Interviewer: A histidine sits on a strand among hydrophobic side chains in our target, PTS sugar transporter subunit IIA from Lactobacillus.

The target sequence is: MPSTAEFYAVVTQTTDILELAEIYIRKKAPYLSSSYIKRKIIEREKLGETYVGHKTIILHVISTQITADFGLYLFLLNIAHWESLYSKKIYPINKVMVMCVNPKLTSPEFKFLLKFFNCRPEQVEHDFGLEKNKIYQIK

The starting 65-residue minibinder is: MSAKEILKRLREDAEKLEKGGTNEAFAKTYAFFLKNEDKIKTEEDIKEYYELGNRLLKIWMEMQQ

Modelled complex:
């Protein structure tokens, strides 16, 4: 069957962005090990800057093992700090956009990448009635 | 599509976006970037590919000022 990218959101808090991302990625891709996910993220983070302003970073897992593309917004109710592996600069972060993509699959729409970029996490929590630490599909 | 053709399209798209892009045009280009990673084989092409990725994210950051 052809697949389309799905987008998910979580409202949460953390002091460890990489650990948080791995946990929620595995909820949608449980066939990937924790160490594999972290390695794929780290490999990409070393190759270029992924801070995109507005307290937002984009994390990537690009792998042919992914069975369906998906995006995951992690909205943080606290400010976490992200040290770039590329520039060594430390950024204040309250939104993490995770993109999990298999290059062998049909190209999905990534418009949701842009949907919440300017939003505050507390506003998203309020406007959508999101329960903390629960994964929600966004349409 | 060859690695050379992918890189050429990425260069052209980045230039267009720098001259006046939209969020929609950026999203299309970044999707194309992500979906073609596995076609970039040589060390030289991989270096340019990720430099283009960095260029694209910088363009997007500047668009959001």
């Amino acid at each position: 069957m052809p697949s389309t990218a799905e987008f998910y959101a979580v409202v949460t808090q953390t002091t460890d962005i990489l650990e948080l991302a791995e946990i929620y990625i595995r909820k949608k891709a449980p066939y990937l090990s924790s160490s594999y996910i972290k390695r794929k993220i780290i490999e990409r983070e070393k190759l270029g800057e992924t801070y995109v302003g507005h307290k937002t970073i984009i994390l990537h897992v690009i792998s042919t093992q992914i069975t369906a593309d998906f995006g995951l917004y992690l909205f943080l109710l606290n400010i976490a700090h992200w040290e770039s592996l590329y520039s060594k600069k430390i950024y204040p972060i309250n939104k993490v956009m995770v993109m999990c993509v298999n290059p062998k699959l049909t190209s999905p729409e990534f418009k949701f990448l842009l949907k919440f970029f300017n939003c505050r996490p507390e506003q998203v929590e309020h406007d959508f009635g999101l329960e903390k630490n629960k994964i929600y599909q966004i349409k | 599509m060859s690695a050379k053709e992918i890189l050429k399209r990425l260069r052209e798209d980045a230039e267009k976006l720098e001259k006046g892009g939209t969020n929609e045009a950026f999203a299309k280009t970044y999707a194309f970037f992500l979906k073609n990673e596995d076609k970039i084989k040589t060390e030289e092409d991989i270096k340019e590919y990720y430099e283009l990725g960095n260029r694209l994210l910088k363009i997007w950051m500047e668009m959001q000022q």

What kind of evidence do we have?

Designer: Every structure and binding outcome here is computed, not measured.

Interviewer: Binder Glu37, on helix 2, rests against target Ile62. What is your verdict on E37M?

Designer: Unfavourable; predicted binding goes down, so the starting design remains the current lead. The variant has no reliable placement, leaving no contacts to explain why.

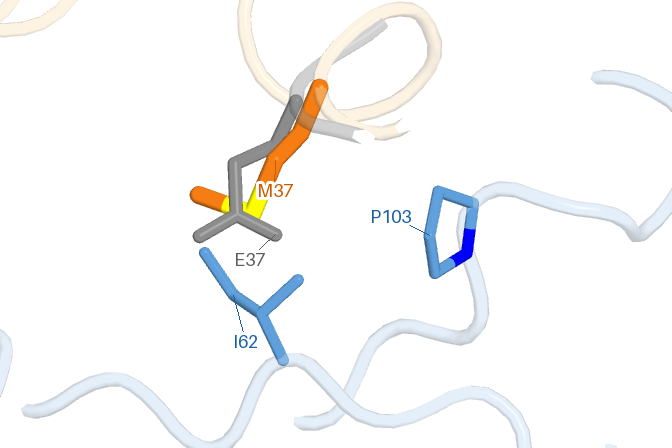
E37M near target Ile62 and Pro103, with the old side chain gray, the new one orange and target residues blue. Only one of the repeated predictions is pictured each time, with dashes for its possible hydrogen bonds; only those that persist from model to model count as bonds in the text.

Interviewer: On helix 3, binder Trp60 touches target Val52, Ile58, Leu114 and Phe117. What's the outcome of W60F?

Designer: A predicted improvement, and it is carried forward. Phenylalanine keeps all those contacts except Ile58, so perhaps the smaller ring fits this hydrophobic patch more easily.

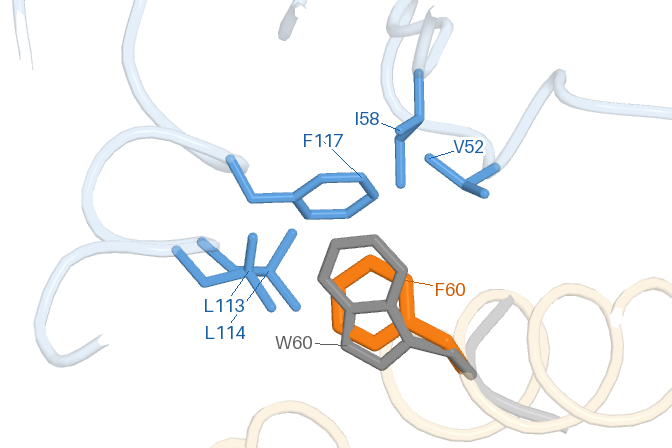
W60F with target Val52, Ile58, Leu114 and Phe117.

Interviewer: Binder Gly53, also on helix 3, grazes target Arg44. Is G53D likely to hurt?

Designer: No, it is predicted to help greatly, and it joins the current lead. Aspartate forms a salt bridge with target Arg44 and a hydrogen bond with target His60, probably driving the gain. The binder shifts: its Asn54 gains hydrogen bonds to the backbone of target Glu49 and Tyr51, while its Lys35 loses a salt bridge to target Asp69.

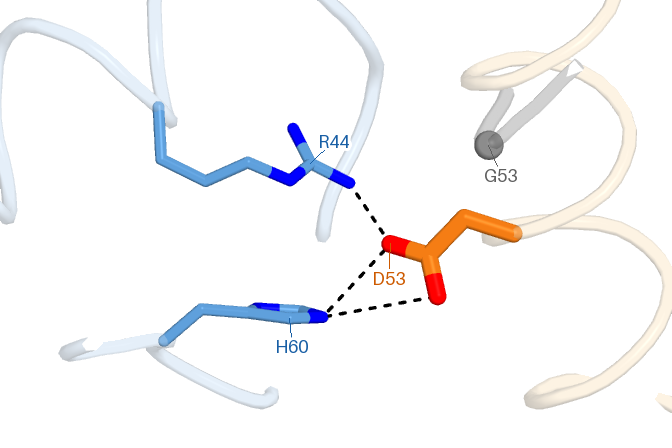
G53D with target Arg44 and His60.

Interviewer: Binder Asn23 hydrogen-bonds to target Asn118, binder Lys28 brushes target Phe110, and binder Met61 meets target Val52, His54 and Thr56. How would N23P/K28E/M61I fare?

Designer: Likely better, and all three edits stay. Pro23 lies against target Phe117 and Asn118, Glu28 skims target Pro108, and Ile61 trades target Thr56 for Ile58. Closer hydrophobic packing may help, but no single edit can take the credit.

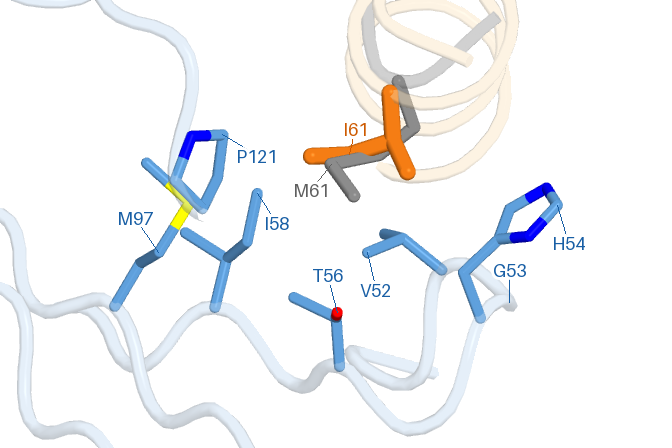
M61I with target Val52, His54, Thr56 and Ile58.

Interviewer: Binder Glu28, on helix 2, hardly reaches target Pro108. Your verdict on E28D?

Designer: Neutral; predicted binding is flat, so Glu28 stays. The shorter aspartate makes no lasting contact, but there is apparently little to lose.

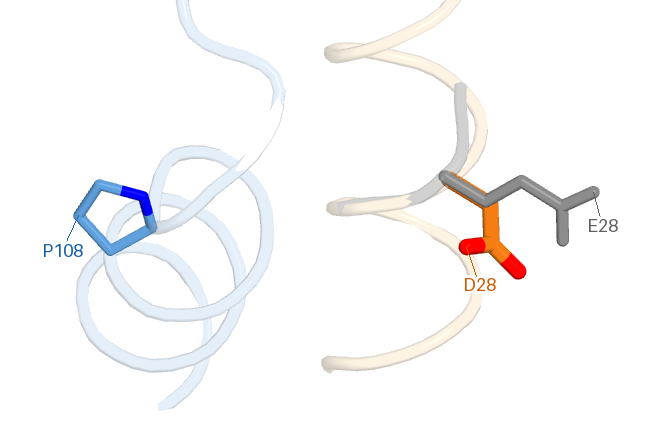
E28D with target Pro108.

Interviewer: And the outcome of E28M, replacing that same glutamate near target Pro108?

Designer: No meaningful predicted shift, and the current lead stands. Methionine reaches target Phe110 while binder Ala31 loses target Pro108, possibly an even trade.

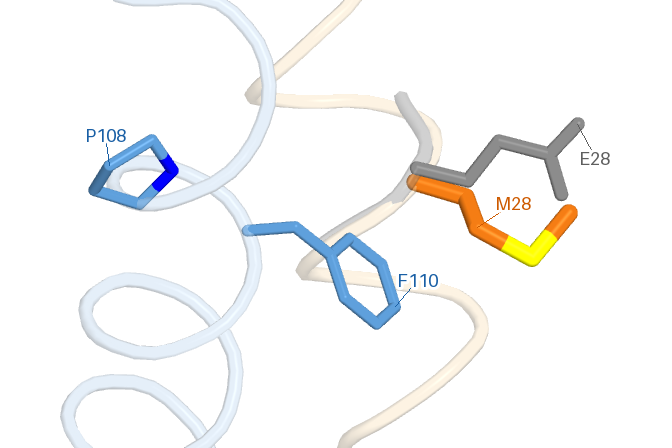
E28M with target Pro108 and Phe110.

Interviewer: Binder Gln64, at the end of helix 3, hydrogen-bonds to target Arg120. Would Q64M hurt?

Designer: Yes, binding is expected to weaken. Methionine contacts target Leu114 and Phe117, with a backbone hydrogen bond to target Asn118. That seemingly cannot repay losing the Arg120 bond and contacts from binder Pro23, Glu24 and Phe26.

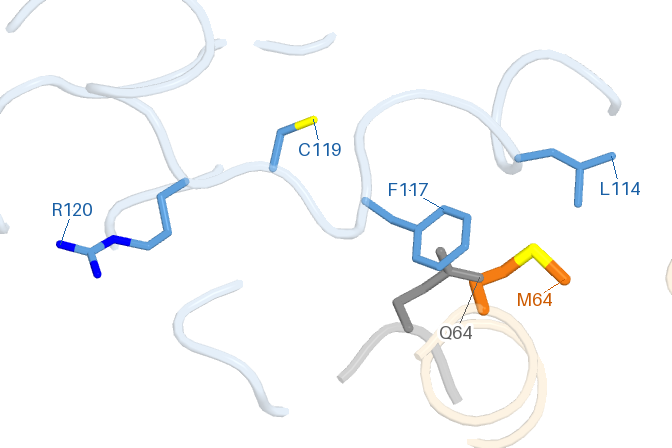
Q64M with target Leu114, Phe117 and Arg120.

Interviewer: Binder Tyr30, on helix 2, hydrogen-bonds to target His60 and nestles against target Met99, Leu113 and Phe117. How would Y30M compare with the current lead?

Designer: Likely far worse. Methionine holds no stable contact, and binder Pro23, Ala31 and Phe60 lose contacts too. A flexible chain presumably cannot replace both a broad ring and its hydroxyl.

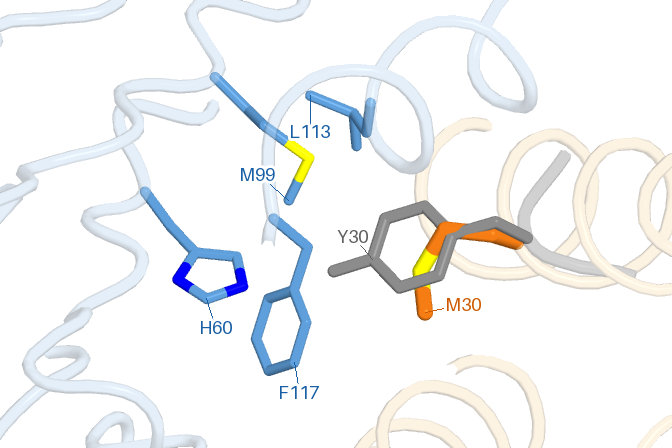
Y30M with target His60, Met99, Leu113 and Phe117.

Interviewer: Back to binder Gln64 and its bond to target Arg120. How do you judge Q64D?

Designer: Very unfavourable; predicted binding falls sharply. Despite its negative charge, aspartate misses the arginine and only grazes target Leu114 and Lys115. It may be too short.

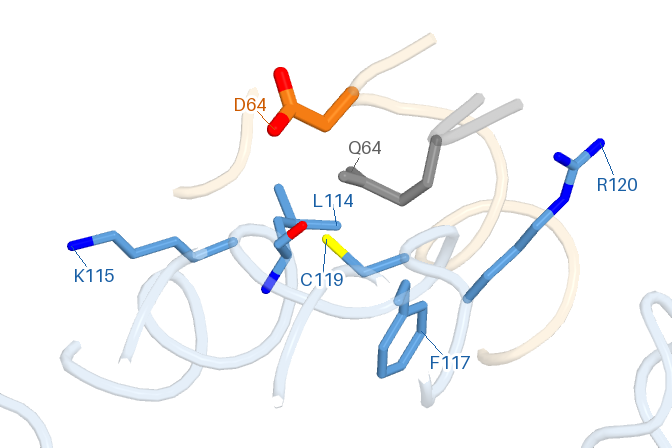
Q64D with target Leu114, Lys115 and Arg120.

Interviewer: Q64E puts an acid of glutamine's length in place of that same partner of target Arg120. What's the result?

Designer: A reduction in predicted binding, so Gln64 stays. Glutamate only brushes the arginine, and binder Phe60 loses target Phe116. Length alone seems insufficient; the neutral amide probably matters too.

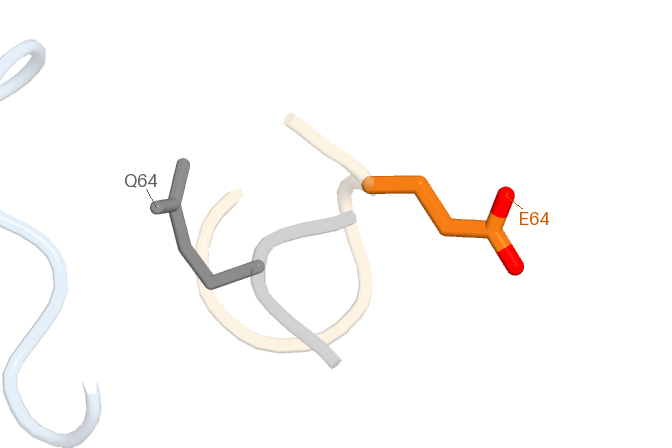
Q64E, with the old binder laid onto the new pose.

Interviewer: Binder Asp53 pairs with target Arg44 and His60. Is D53S likely to hurt?

Designer: Yes, the predicted loss is large. No dependable pose emerges, so I can only infer that serine lacks the charge and reach to hold both partners.

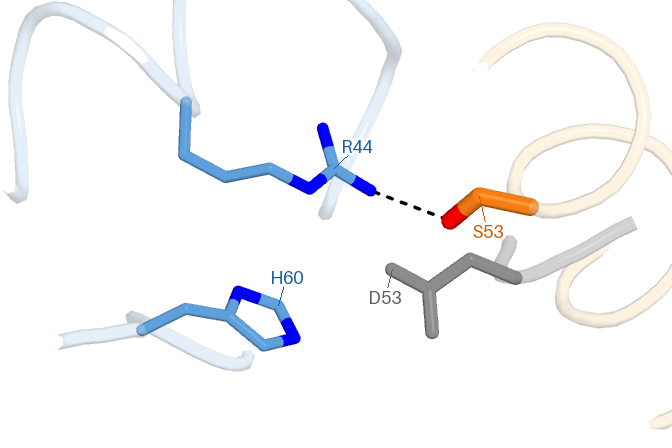
D53S with target Arg44 and His60.

Interviewer: Binder Leu57, on helix 3, sits against target Ile58 and Phe117. Were the binder to carry L57H, how would it fare?

Designer: Likely far worse than the current lead. Histidine touches target Ile58 and His60, but it and binder Pro23 and Tyr30 all lose target Phe117. A polar ring may disrupt this hydrophobic cluster.

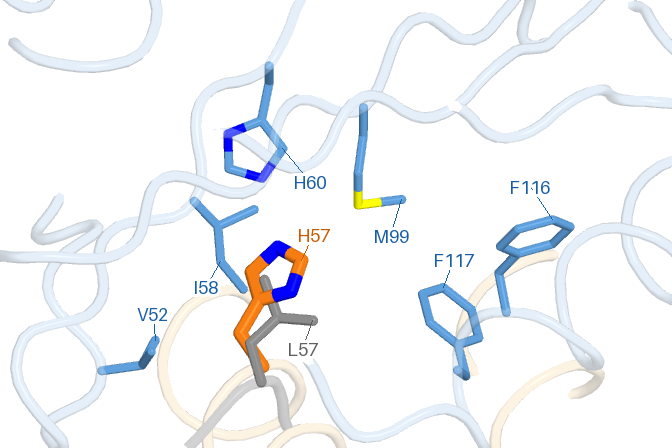
L57H with target Ile58, His60 and Phe117.

Interviewer: What verdict does Y30Q get, replacing the binder ring that meets target His60, Met99, Leu113 and Phe117?

Designer: Strongly unfavourable; computed binding drops steeply, and the variant's placement is uncertain. Glutamine can hydrogen-bond and methionine can pack, yet neither substitutes, suggesting this position needs tyrosine's shape or both abilities together.

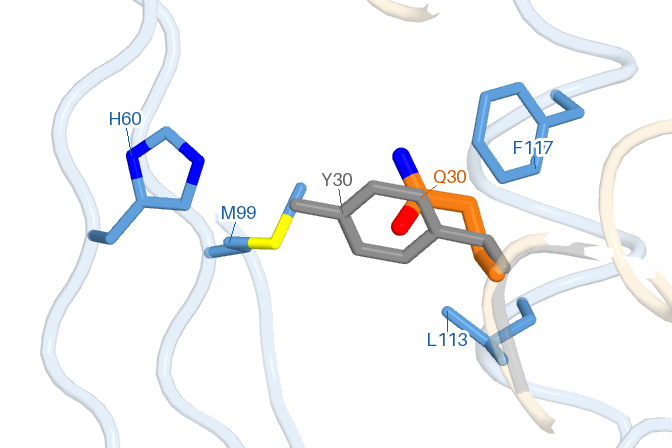
Y30Q laid onto the earlier design's pose, with target His60, Met99, Leu113 and Phe117.

Interviewer: The binder's terminal Gln65 leans on target His54. What comes of Q65N?

Designer: No meaningful change in predicted binding, so Gln65 stays. Asparagine keeps the contact, and amide reach appears unimportant here.

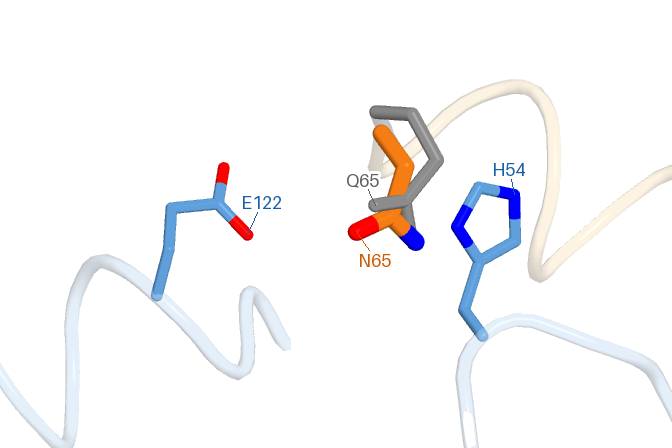
Q65N with target His54 and Glu122.

Interviewer: Binder Tyr50 rests on target Arg44 and Leu47, binder Glu51 skims target Tyr86, and binder Leu57 meets target Ile58 and Phe117. Would Y50H/E51Q/L57V hurt?

Designer: Yes, it is predicted to hurt badly, and no trustworthy pose emerges. Smaller side chains at binder positions 50 and 57 might leave gaps, but the three edits' effects cannot be separated.

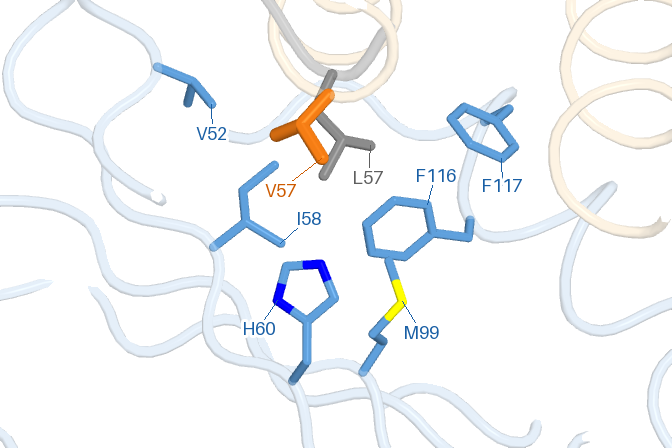
L57V laid onto the earlier design's pose, with target Ile58, His60 and Phe117.

Interviewer: Binder Asp53 engages target Arg44 and His60, binder Phe60 touches target Phe116 and Phe117, and binder Ile61 contacts target Val52, His54 and Ile58. How would D53E/F60D/I61V fare?

Designer: Likely far worse. Glu53 keeps both partners, Asp60 meets target Leu114 instead of the rings, and Val61 swaps target Ile58 for Phe117. The binder shifts, and its Pro23 and Glu24 lose contacts. Putting charge into a hydrophobic patch is a plausible cause, though no variant isolates it.

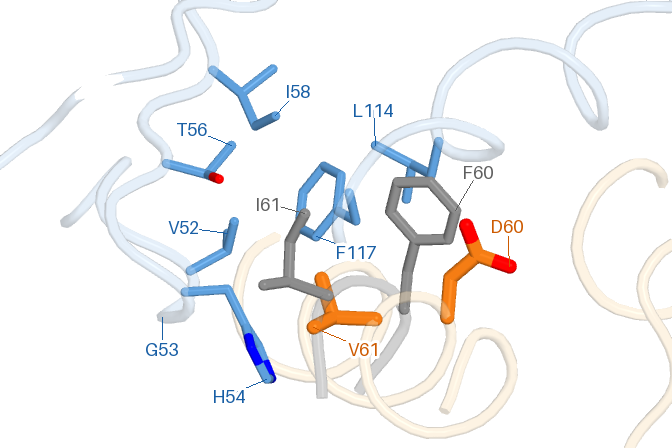
I61V and F60D with target Val52, His54, Ile58, Leu114 and Phe117.

Interviewer: Which design is best overall?

Designer: The one carrying N23P/K28E/G53D/W60F/M61I, predicted to bind far better than the start, with a confidently modelled interface.

Its sequence is: MSAKEILKRLREDAEKLEKGGTPEAFAETYAFFLKNEDKIKTEEDIKEYYELDNRLLKIFIEMQQ

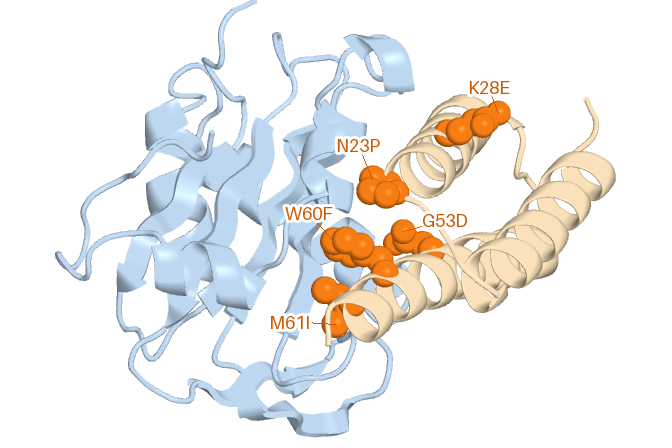
The final complex, with the target pale blue, the binder pale orange and side chains that differ from the start as orange spheres.

Interviewer: What does this target want from a binder?

Designer: The predictions favor polar anchors beside a hydrophobic cluster. At binder position 53, that means aspartate facing target Arg44 and His60. At binder position 30, it means tyrosine, bonding to the same histidine while its ring covers nonpolar surface. Binder Leu57 and Phe60 join it around target Phe117, with phenylalanine preferred over tryptophan. Toward the edge, binder position 64 favors glutamine for target Arg120, while binder positions 28 and 65 tolerate the edits tried.

The predictions argue against replacing the binder's Tyr30 with a flexible chain, its Asp53 with serine, its Leu57 with histidine or its Glu37 with methionine. They also discourage methionine or an acid at binder position 64: a nearby arginine does not guarantee a salt bridge.